Biochemist: The starting design is an antibody Fv against the bacterial ribonuclease VapC.

The target sequence is: MYLLDTDILIDIQRGHAPAIAWFASLPELPSVPGFVVMELIQDAQNKQKLRHTLKLVAPLTTIWPTEADLNRALSDFTAYHLSDSLGLLDALIGACAVGRGATLCTFNVKHYRVIPGLVMAQPYTR

The starting Fv is: VH: EVQLVESGGGLVQPGGSLRLSCAASGFKFSQFSMNWVRQAPGKGLEWVSWINPDGSETYYADSVKGRFTISRDNAKNSLSLQMNSLRDEDTAVYYCARQVSIGGFHLMMVWGQGTTVTVSS VL: DIQMTQSPSSVSASVGDRVTITCRASQGISNNLAWYQQKPGKAPKFLIYAANAKGSGVPSRFSGSGSGTDFTLTISSLQPEDFATYYCLQDYTFPWTFGGGTKVEIK

Predicted complex (target, then binder):
């Protein structure tokens, strides 16, 4: 099961050919954390961009962390925020991936690598 | 490996019926829209029909509407085209194709090898 | 229904030539235009979507352009493997419609 981070969806949205080729070749549609969808919506500058974002994510399953995942995110954020600059959303997204046993597709490896048990992939050349 | 294999083509008389099948493997069939596209001998491509992932929505080319029925069985990973009231102009190679949609654009990137339907008296 | 008119119907060209194929829609289709390549006896192969967005493994010599009603596929330096028939497809509204095709032949 693949879970998409924000940077992957931005690459697809802007038409980055390797990202599109990878996405179109998948035997199963990936899922997207609800926090990633909200981050994309936050960055939409106008109604047109918002519609494009919603069309992009519409066929994907949106997933949310469980309470156990949120407690794990709190633990990881506590442990690594000061020492490793782990961000709030990164902790939440990472915990969602860990809790689902999913592979997180992201190029933000430096920030995520501190999260215990997180499996990541860089599915194309950026 | 993502694969589509058509079957069920053959020789049939005008007014007859055939049922084409497309066996899907190597992907989650129930997540993707599917298409039938045909090509008459020496002619161009003609889009024939489309079905959405759960089978709740279908569309047809005007040339086949009312005579052809697209359907899918997601439990069997199978796409079908029931062709009734066949005519000489339905003679073609029939392809099934998997669709991926990106931002309102619809990409047919995976195709079967085709199955030949010949309508002749 | 949206009619797609392709021209020319065929073109004779040599390796290294620049080849231009046009596709015209009977009404505005924004950039909802795809290009497919087909070699004899083979299924079609996807090349381009959204008028100008290339698929995986499509050589840099292929480019697409246009919006609205007028679209172009360009092969900047024709190679031996590019001798094929090329089809445009509008995916703006059902029923989807192909152009009539352009056969690119060796001179």
């Amino acid at each position: 099961m693949y879970l998409l981070d924000t940077d992957i969806l931005i690459d697809i949205q802007r038409g980055h050919a390797p990202a599109i080729a990878w996405f179109a070749s998948l035997p199963e549609l990936p899922s997207v954390p609800g926090f990633v969808v909200m981050e994309l919506i936050q960055d939409a500058q106008n109604k047109q961009k918002l519609r494009h974002t919603l069309k992009l994510v519409a066929p994907l399953t949106t997933i949310w962390p469980t309470e156990a995942d949120l407690n794990r995110a709190l633990s990881d954020f506590t442990a690594y925020h000061l020492s490793d600059s782990l961000g709030l959303l990164d902790a939440l997204i990472g915990a969602c991936a860990v809790g689902r046993g999913a592979t997180l597709c992201t190029f933000n490896v430096k920030h995520y690598r501190v999260i215990p048990g997180l499996v990541m992939a860089q599915p194309y050349t950026r | 490996e993502v694969q589509l294999v058509e079957s069920g083509g053959g020789l049939v008389q005008p007014g007859g019926s055939l049922r084409l099948s497309c066996a899907a493997s190597g992907f989650k069939f129930s997540q993707f829209s599917m298409n039938w596209v045909r090509q008459a001998p020496g002619k161009g491509l003609e889009w024939v029909s489309w079905i959405n992932p759960d089978g709740s929505e279908t569309y047809y080319a005007d040339s086949v509407k009312g005579r052809f029925t697209i359907s899918r069985d997601n439990a069997k990973n199978s796409l079908s085209l029931q062709m009734n009231s066949l005519r000489d102009e339905d003679t073609a190679v029939y392809y099934c194709a998997r669709q991926v949609s990106i931002g309102g654009f619809h990409l047919m990137m995976v195709w079967g090898q085709g199955t030949t339907v010949t309508v002749s008296s | 229904d949206i009619q797609m008119t392709q021209s020319p119907s065929s073109v004779s060209a040599s390796v290294g030539d620049r080849v231009t194929i046009t596709c015209r829609a009977s009404q505005g289709i924004s950039n909802n235009l795809a290009w497919y390549q087909q070699k004899p006896g083979k299924a079609p192969k996807f090349l381009i979507y959204a008028a100008n967005a290339k698929g995986s493994g499509v050589p840099s010599r292929f480019s697409g352009s246009g919006s609205g009603t007028d679209f172009t596929l360009t092969i900047s330096s024709l190679q031996p493997e590019d001798f094929a028939t090329y089809y445009c497809l509008q995916d703006y509204t059902f029923p989807w419609t192909f152009g009539g095709g352009t056969k690119v032949e060796i001179k």

How does it sit on the target?

Structural biologist: The structures and outcomes here are computed rather than measured, with each effect judged by comparing the scores of predicted interfaces. Numbering runs sequentially along each chain and follows no antibody scheme.

In CDR-H1, VH Phe27, Lys28, Gln31 and Phe32 lie along a target loop at Pro27, Glu28 and Leu29. In CDR-H3, VH Val100, Ile102 and Met109 cover Ile20, Phe23 and Ala24 of the preceding target helix, while VH Arg98 hydrogen-bonds to the target backbone at Ala24 and Leu26. VL Tyr49 and Ser56 meet the same helix at Ile20 and Ala21, respectively. This design is the incumbent until a candidate outranks it.

Biochemist: What does VH Lys28→Tyr do?

Structural biologist: That candidate is inferior by the score. The lysine lies against target Glu28 and forms a salt bridge with it, while its backbone hydrogen-bonds to that of target Pro27. With tyrosine, the Fv cannot be placed reliably, so its new contacts are unknown. Losing the positive charge opposite the glutamate is a plausible cause.

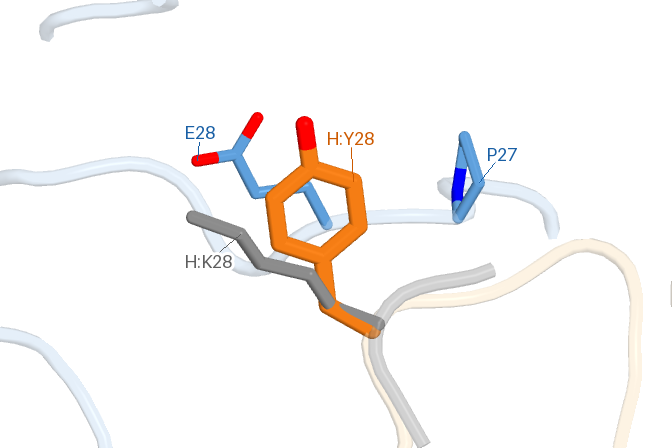
VH Lys28→Tyr, with the old side chain in gray, the new one in orange, and target Pro27 and Glu28 in blue. These views use one predicted model apiece and draw its polar contacts as dashes; only those that persist from model to model count as bonds in the text.

Biochemist: And VH Met109→Arg, in CDR-H3?

Structural biologist: Predicted affinity is essentially unchanged, so methionine stays. Either residue rests against target Ala24, and the aliphatic stretch of arginine probably stands in for the methionine chain.

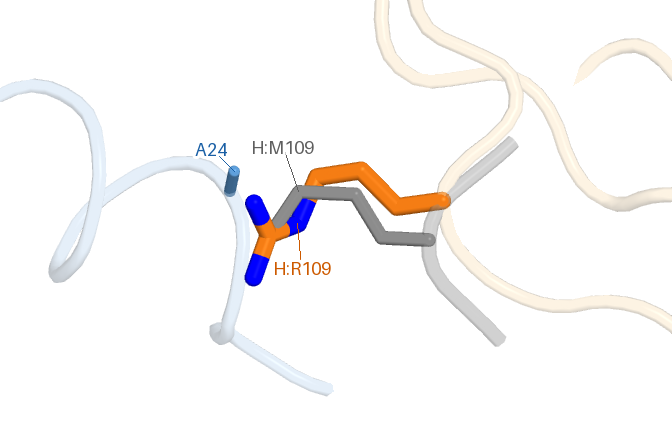
VH Met109→Arg beside target Ala24.

Biochemist: How does VL Ser56→Phe fare in CDR-L2?

Structural biologist: It is about level with the incumbent and is not adopted. Serine touches target Ala21, and phenylalanine reaches target Pro18 as well, but the broader nonpolar contact brings no evident benefit.

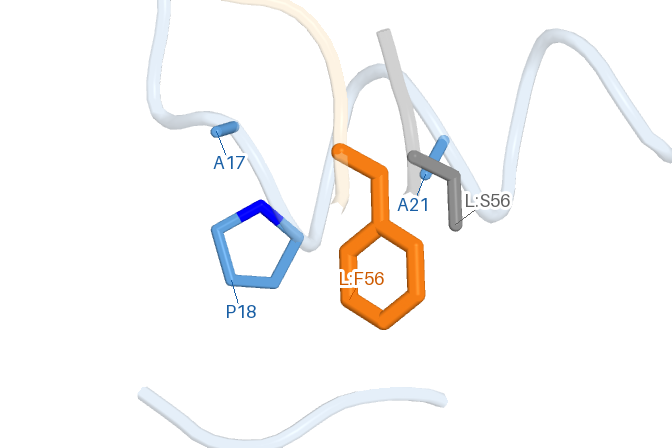
VL Ser56→Phe with target Ala17, Pro18 and Ala21.

Biochemist: What about VH Phe32→Thr?

Structural biologist: This replacement is expected to reduce affinity greatly. The phenyl ring sits against target Leu29, a natural hydrophobic pairing, whereas the threonine candidate has no dependable binding arrangement. A short, partly polar side chain presumably cannot cover the leucine as the ring does.

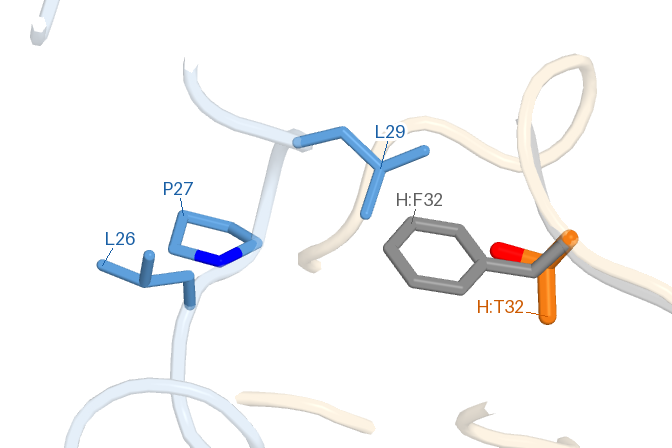
VH Phe32→Thr with target Leu26, Pro27 and Leu29.

Biochemist: And next door, VH Gln31→Phe?

Structural biologist: By the score, it is far inferior. Glutamine lies against target Glu28 and Leu29 and hydrogen-bonds to the Leu29 backbone. A phenyl ring has no polar group for such a bond, which may explain the loss, although the predicted complex is too uncertain to show where the ring goes.

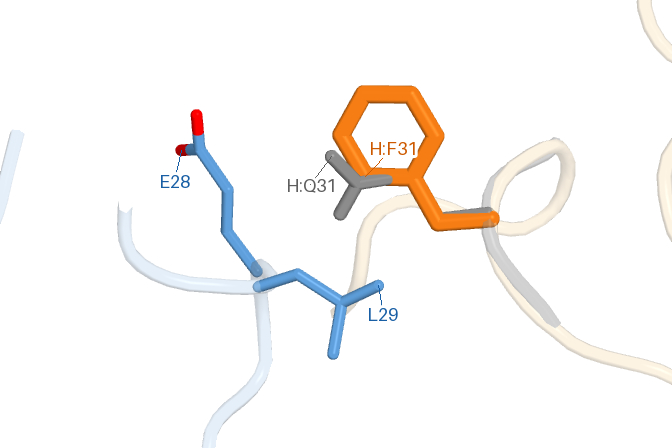
VH Gln31→Phe, laid onto the earlier design's pose, with target Glu28 and Leu29.

Biochemist: What happens with VH Gly26→Ser, also in CDR-H1?

Structural biologist: The score hardly moves, and the incumbent stands. Glycine and serine both only graze target Pro27. VH Val2 gains a contact with that proline, to no apparent advantage.

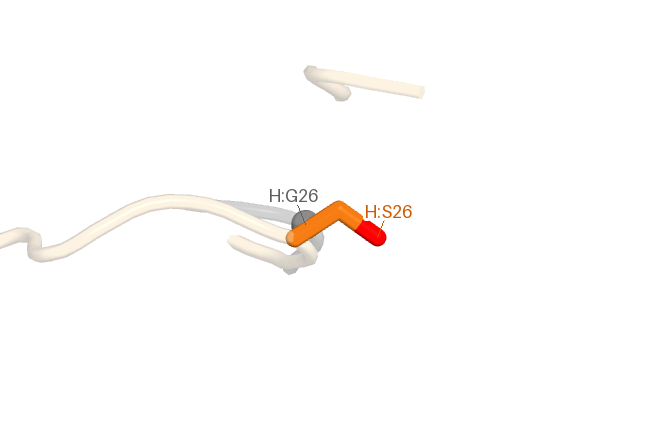
VH Gly26→Ser, with no target residue near enough to be drawn.

Biochemist: How about VH Gly104→Asp, in CDR-H3?

Structural biologist: It is expected to enhance affinity greatly. Glycine has no consistent contact with the target, but aspartate forms salt bridges with target Arg51 and Lys55 and leans against the lysine. Those basic residues are about a helical turn apart, so a carboxylate can reach both, and this charge pairing probably accounts for the gain. The candidate becomes the incumbent.

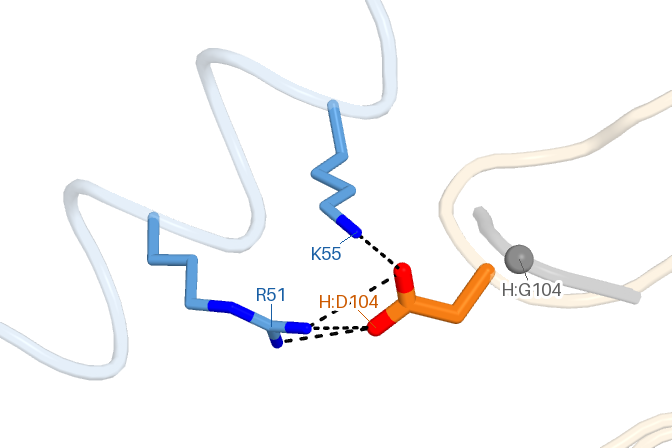
VH Gly104→Asp with target Arg51 and Lys55.

Biochemist: On that background, what does VL Tyr49→Ile do?

Structural biologist: It roughly ties with the incumbent, so tyrosine is retained. This framework tyrosine rests on target Ile20, while isoleucine makes no lasting contact. The ring's contribution therefore seems small.

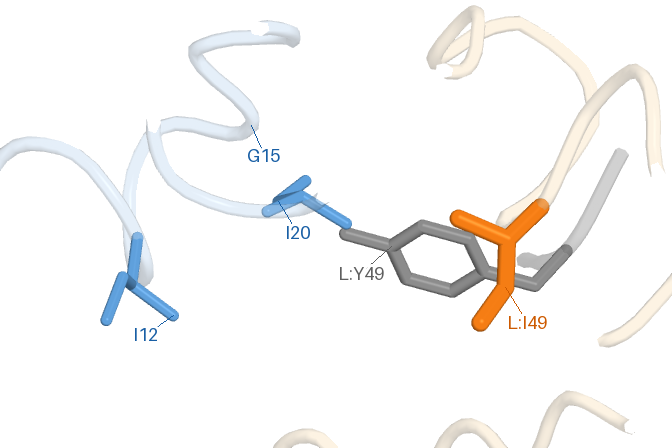
VL Tyr49→Ile with target Ile12, Gly15 and Ile20.

Biochemist: And VH Gln31→Leu?

Structural biologist: A large reduction in affinity is expected, and no trustworthy pose emerges. Leucine is close to glutamine in size but lacks its amide. Together with the phenylalanine result, this suggests that the position needs its hydrogen bond to the backbone of target Leu29, and that nonpolar bulk is no substitute.

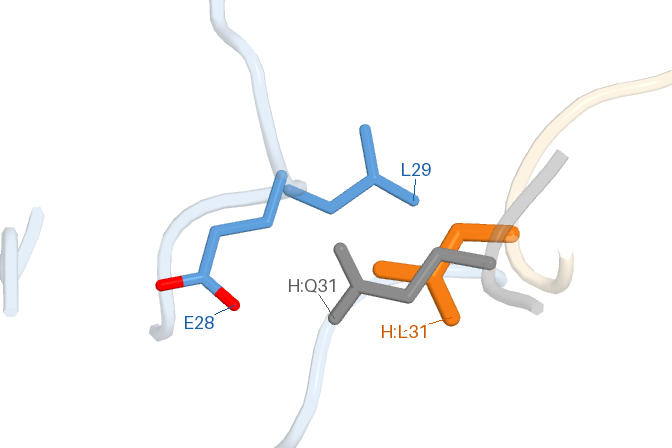
VH Gln31→Leu with target Glu28 and Leu29.

Biochemist: Where does VH Phe32→Val rank?

Structural biologist: It is far inferior by the score. In the incumbent, the ring touches target Pro27 and Leu29. Valine holds neither, and VH Ile102 also loses its contact with target Phe23. Valine and threonine are both short and beta-branched, so the likely problem they share is size and shape, which hydrophobicity alone does not remedy.

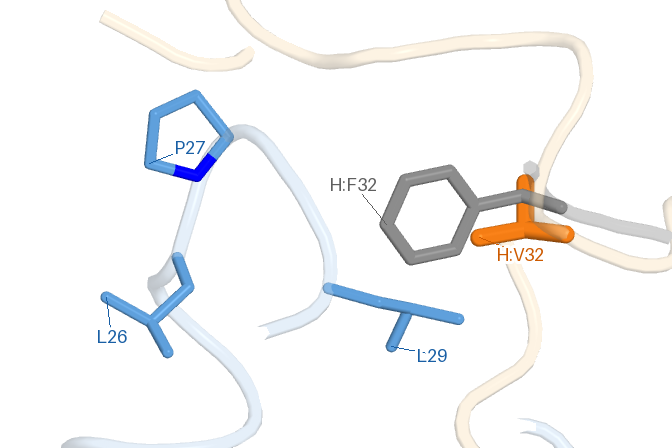
VH Phe32→Val with target Leu26, Pro27 and Leu29.

Biochemist: What comes of VH Gly103→Phe, in CDR-H3?

Structural biologist: The replacement is expected to reduce affinity. Glycine only brushes target Lys55 and Leu56. Phenylalanine presses against target Gln13, His52 and Leu56, but neighbouring VH Asp104 loses its salt bridge to target Arg51. The ring may shift the loop enough to cost more than the new packing returns.

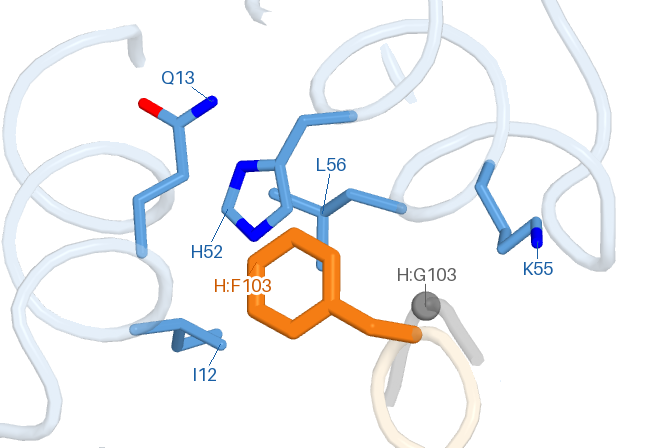
VH Gly103→Phe with target Ile12, Gln13, His52, Lys55 and Leu56.

Biochemist: And VL Ala53→Arg, in CDR-L2?

Structural biologist: This candidate is superior by the score. Alanine has no stable hold on the target, whereas arginine hydrogen-bonds to the backbone of target Gln13 and lies over target Gly15. Its length and hydrogen-bond donors probably suit the accessible backbone where a helix gives way to a loop. The gain comes even though VH Arg98 loses its bond to target Leu26 and VH Asp104 loses its packing against target Lys55, while keeping the salt bridges. VL Arg53 joins VH Asp104 in the incumbent.

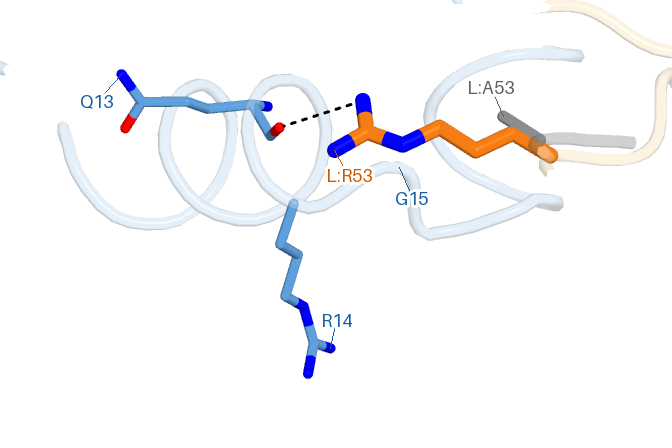
VL Ala53→Arg with target Gln13, Arg14 and Gly15.

Biochemist: What about VL Gly55→Met, in the same loop?

Structural biologist: Enhanced affinity is expected. Where glycine makes no regular contact, methionine settles against target Ile20, a suitable partner for a flexible nonpolar chain. VH Arg98 also regains its hydrogen bond to the backbone of target Leu26, while VL Ser56 leaves target Ala21. The new packing, the restored bond or both could be responsible. VL Met55 is carried forward too.

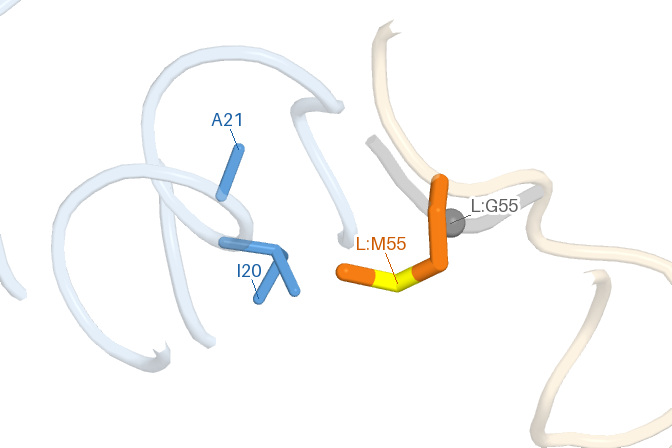
VL Gly55→Met with target Ile20 and Ala21.

Biochemist: How does VL Tyr49→Asn compare with that incumbent?

Structural biologist: The two are about equal by the score, and tyrosine stays. Asparagine only skims target Ile20, where the ring makes fuller contact, and VH Val2 picks up target Pro27. As with isoleucine, removing the ring appears to cost little.

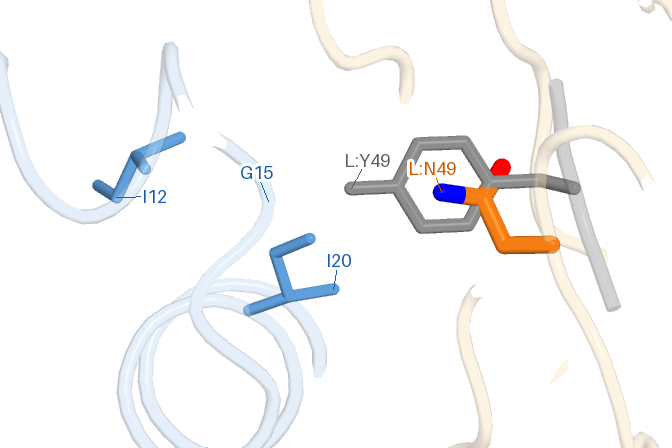
VL Tyr49→Asn with target Ile12, Gly15 and Ile20.

Biochemist: And VH Gly103→Leu?

Structural biologist: By the score, it is inferior to the incumbent. Glycine's faint touch on target Lys55 and Leu56 gives way to leucine packing against target His52 and Leu56, and again the salt bridge from VH Asp104 to target Arg51 disappears. Both bulky replacements share that loss, suggesting that glycine's small size or backbone freedom helps position the aspartate.

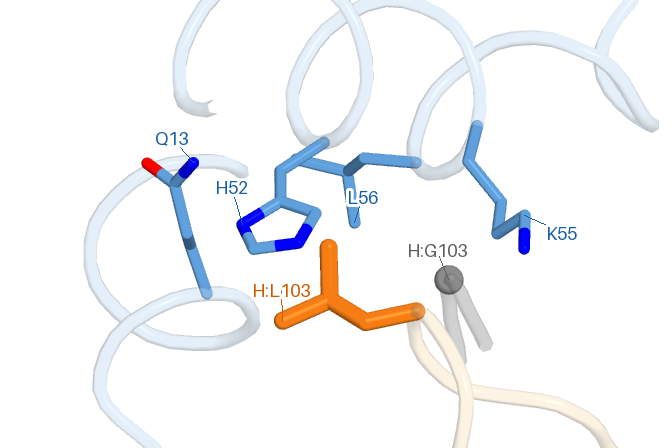
VH Gly103→Leu with target Gln13, His52, Lys55 and Leu56.

Biochemist: Which design is best overall?

Structural biologist: The one carrying VH Gly104→Asp + VL Ala53→Arg + VL Gly55→Met. It is far superior to the start by the score, and its interface is predicted with confidence.

Its sequence is: VH: EVQLVESGGGLVQPGGSLRLSCAASGFKFSQFSMNWVRQAPGKGLEWVSWINPDGSETYYADSVKGRFTISRDNAKNSLSLQMNSLRDEDTAVYYCARQVSIGDFHLMMVWGQGTTVTVSS VL: DIQMTQSPSSVSASVGDRVTITCRASQGISNNLAWYQQKPGKAPKFLIYAANRKMSGVPSRFSGSGSGTDFTLTISSLQPEDFATYYCLQDYTFPWTFGGGTKVEIK

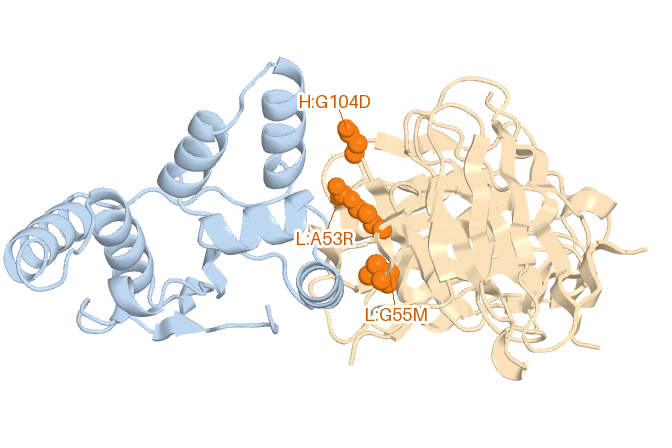
The whole final complex, with the target in pale blue, the binder in pale orange and the side chains that differ from the start as orange spheres.

Biochemist: So what does this target want from a binder?

Structural biologist: Along the target loop from Pro27 to Leu29, the predictions favor a positive charge at VH Lys28, a hydrogen-bonding amide at VH Gln31 and a large aromatic ring at VH Phe32. Opposite target Arg51 and Lys55 they favor an acidic side chain, VH Asp104, which gives the largest predicted gain, with a small, flexible VH Gly103 beside it. In CDR-L2 they favor a long hydrogen-bond donor, VL Arg53, for the backbone of target Gln13, and a nonpolar chain, VL Met55, for target Ile20.

VH Phe27, Val100 and Ile102 add hydrophobic contacts and VH Arg98 holds the target backbone, though no candidate tests their importance. VH Gly26 and Met109 and VL Tyr49 and Ser56 tolerate the replacements tried, without benefit.

The predictions argue against trading the charge or amide in CDR-H1 for aromatic or aliphatic bulk, shrinking VH Phe32, or putting a large side chain in place of VH Gly103. Extra contact appears to be a poor bargain when it disturbs the charge pairing of VH Asp104.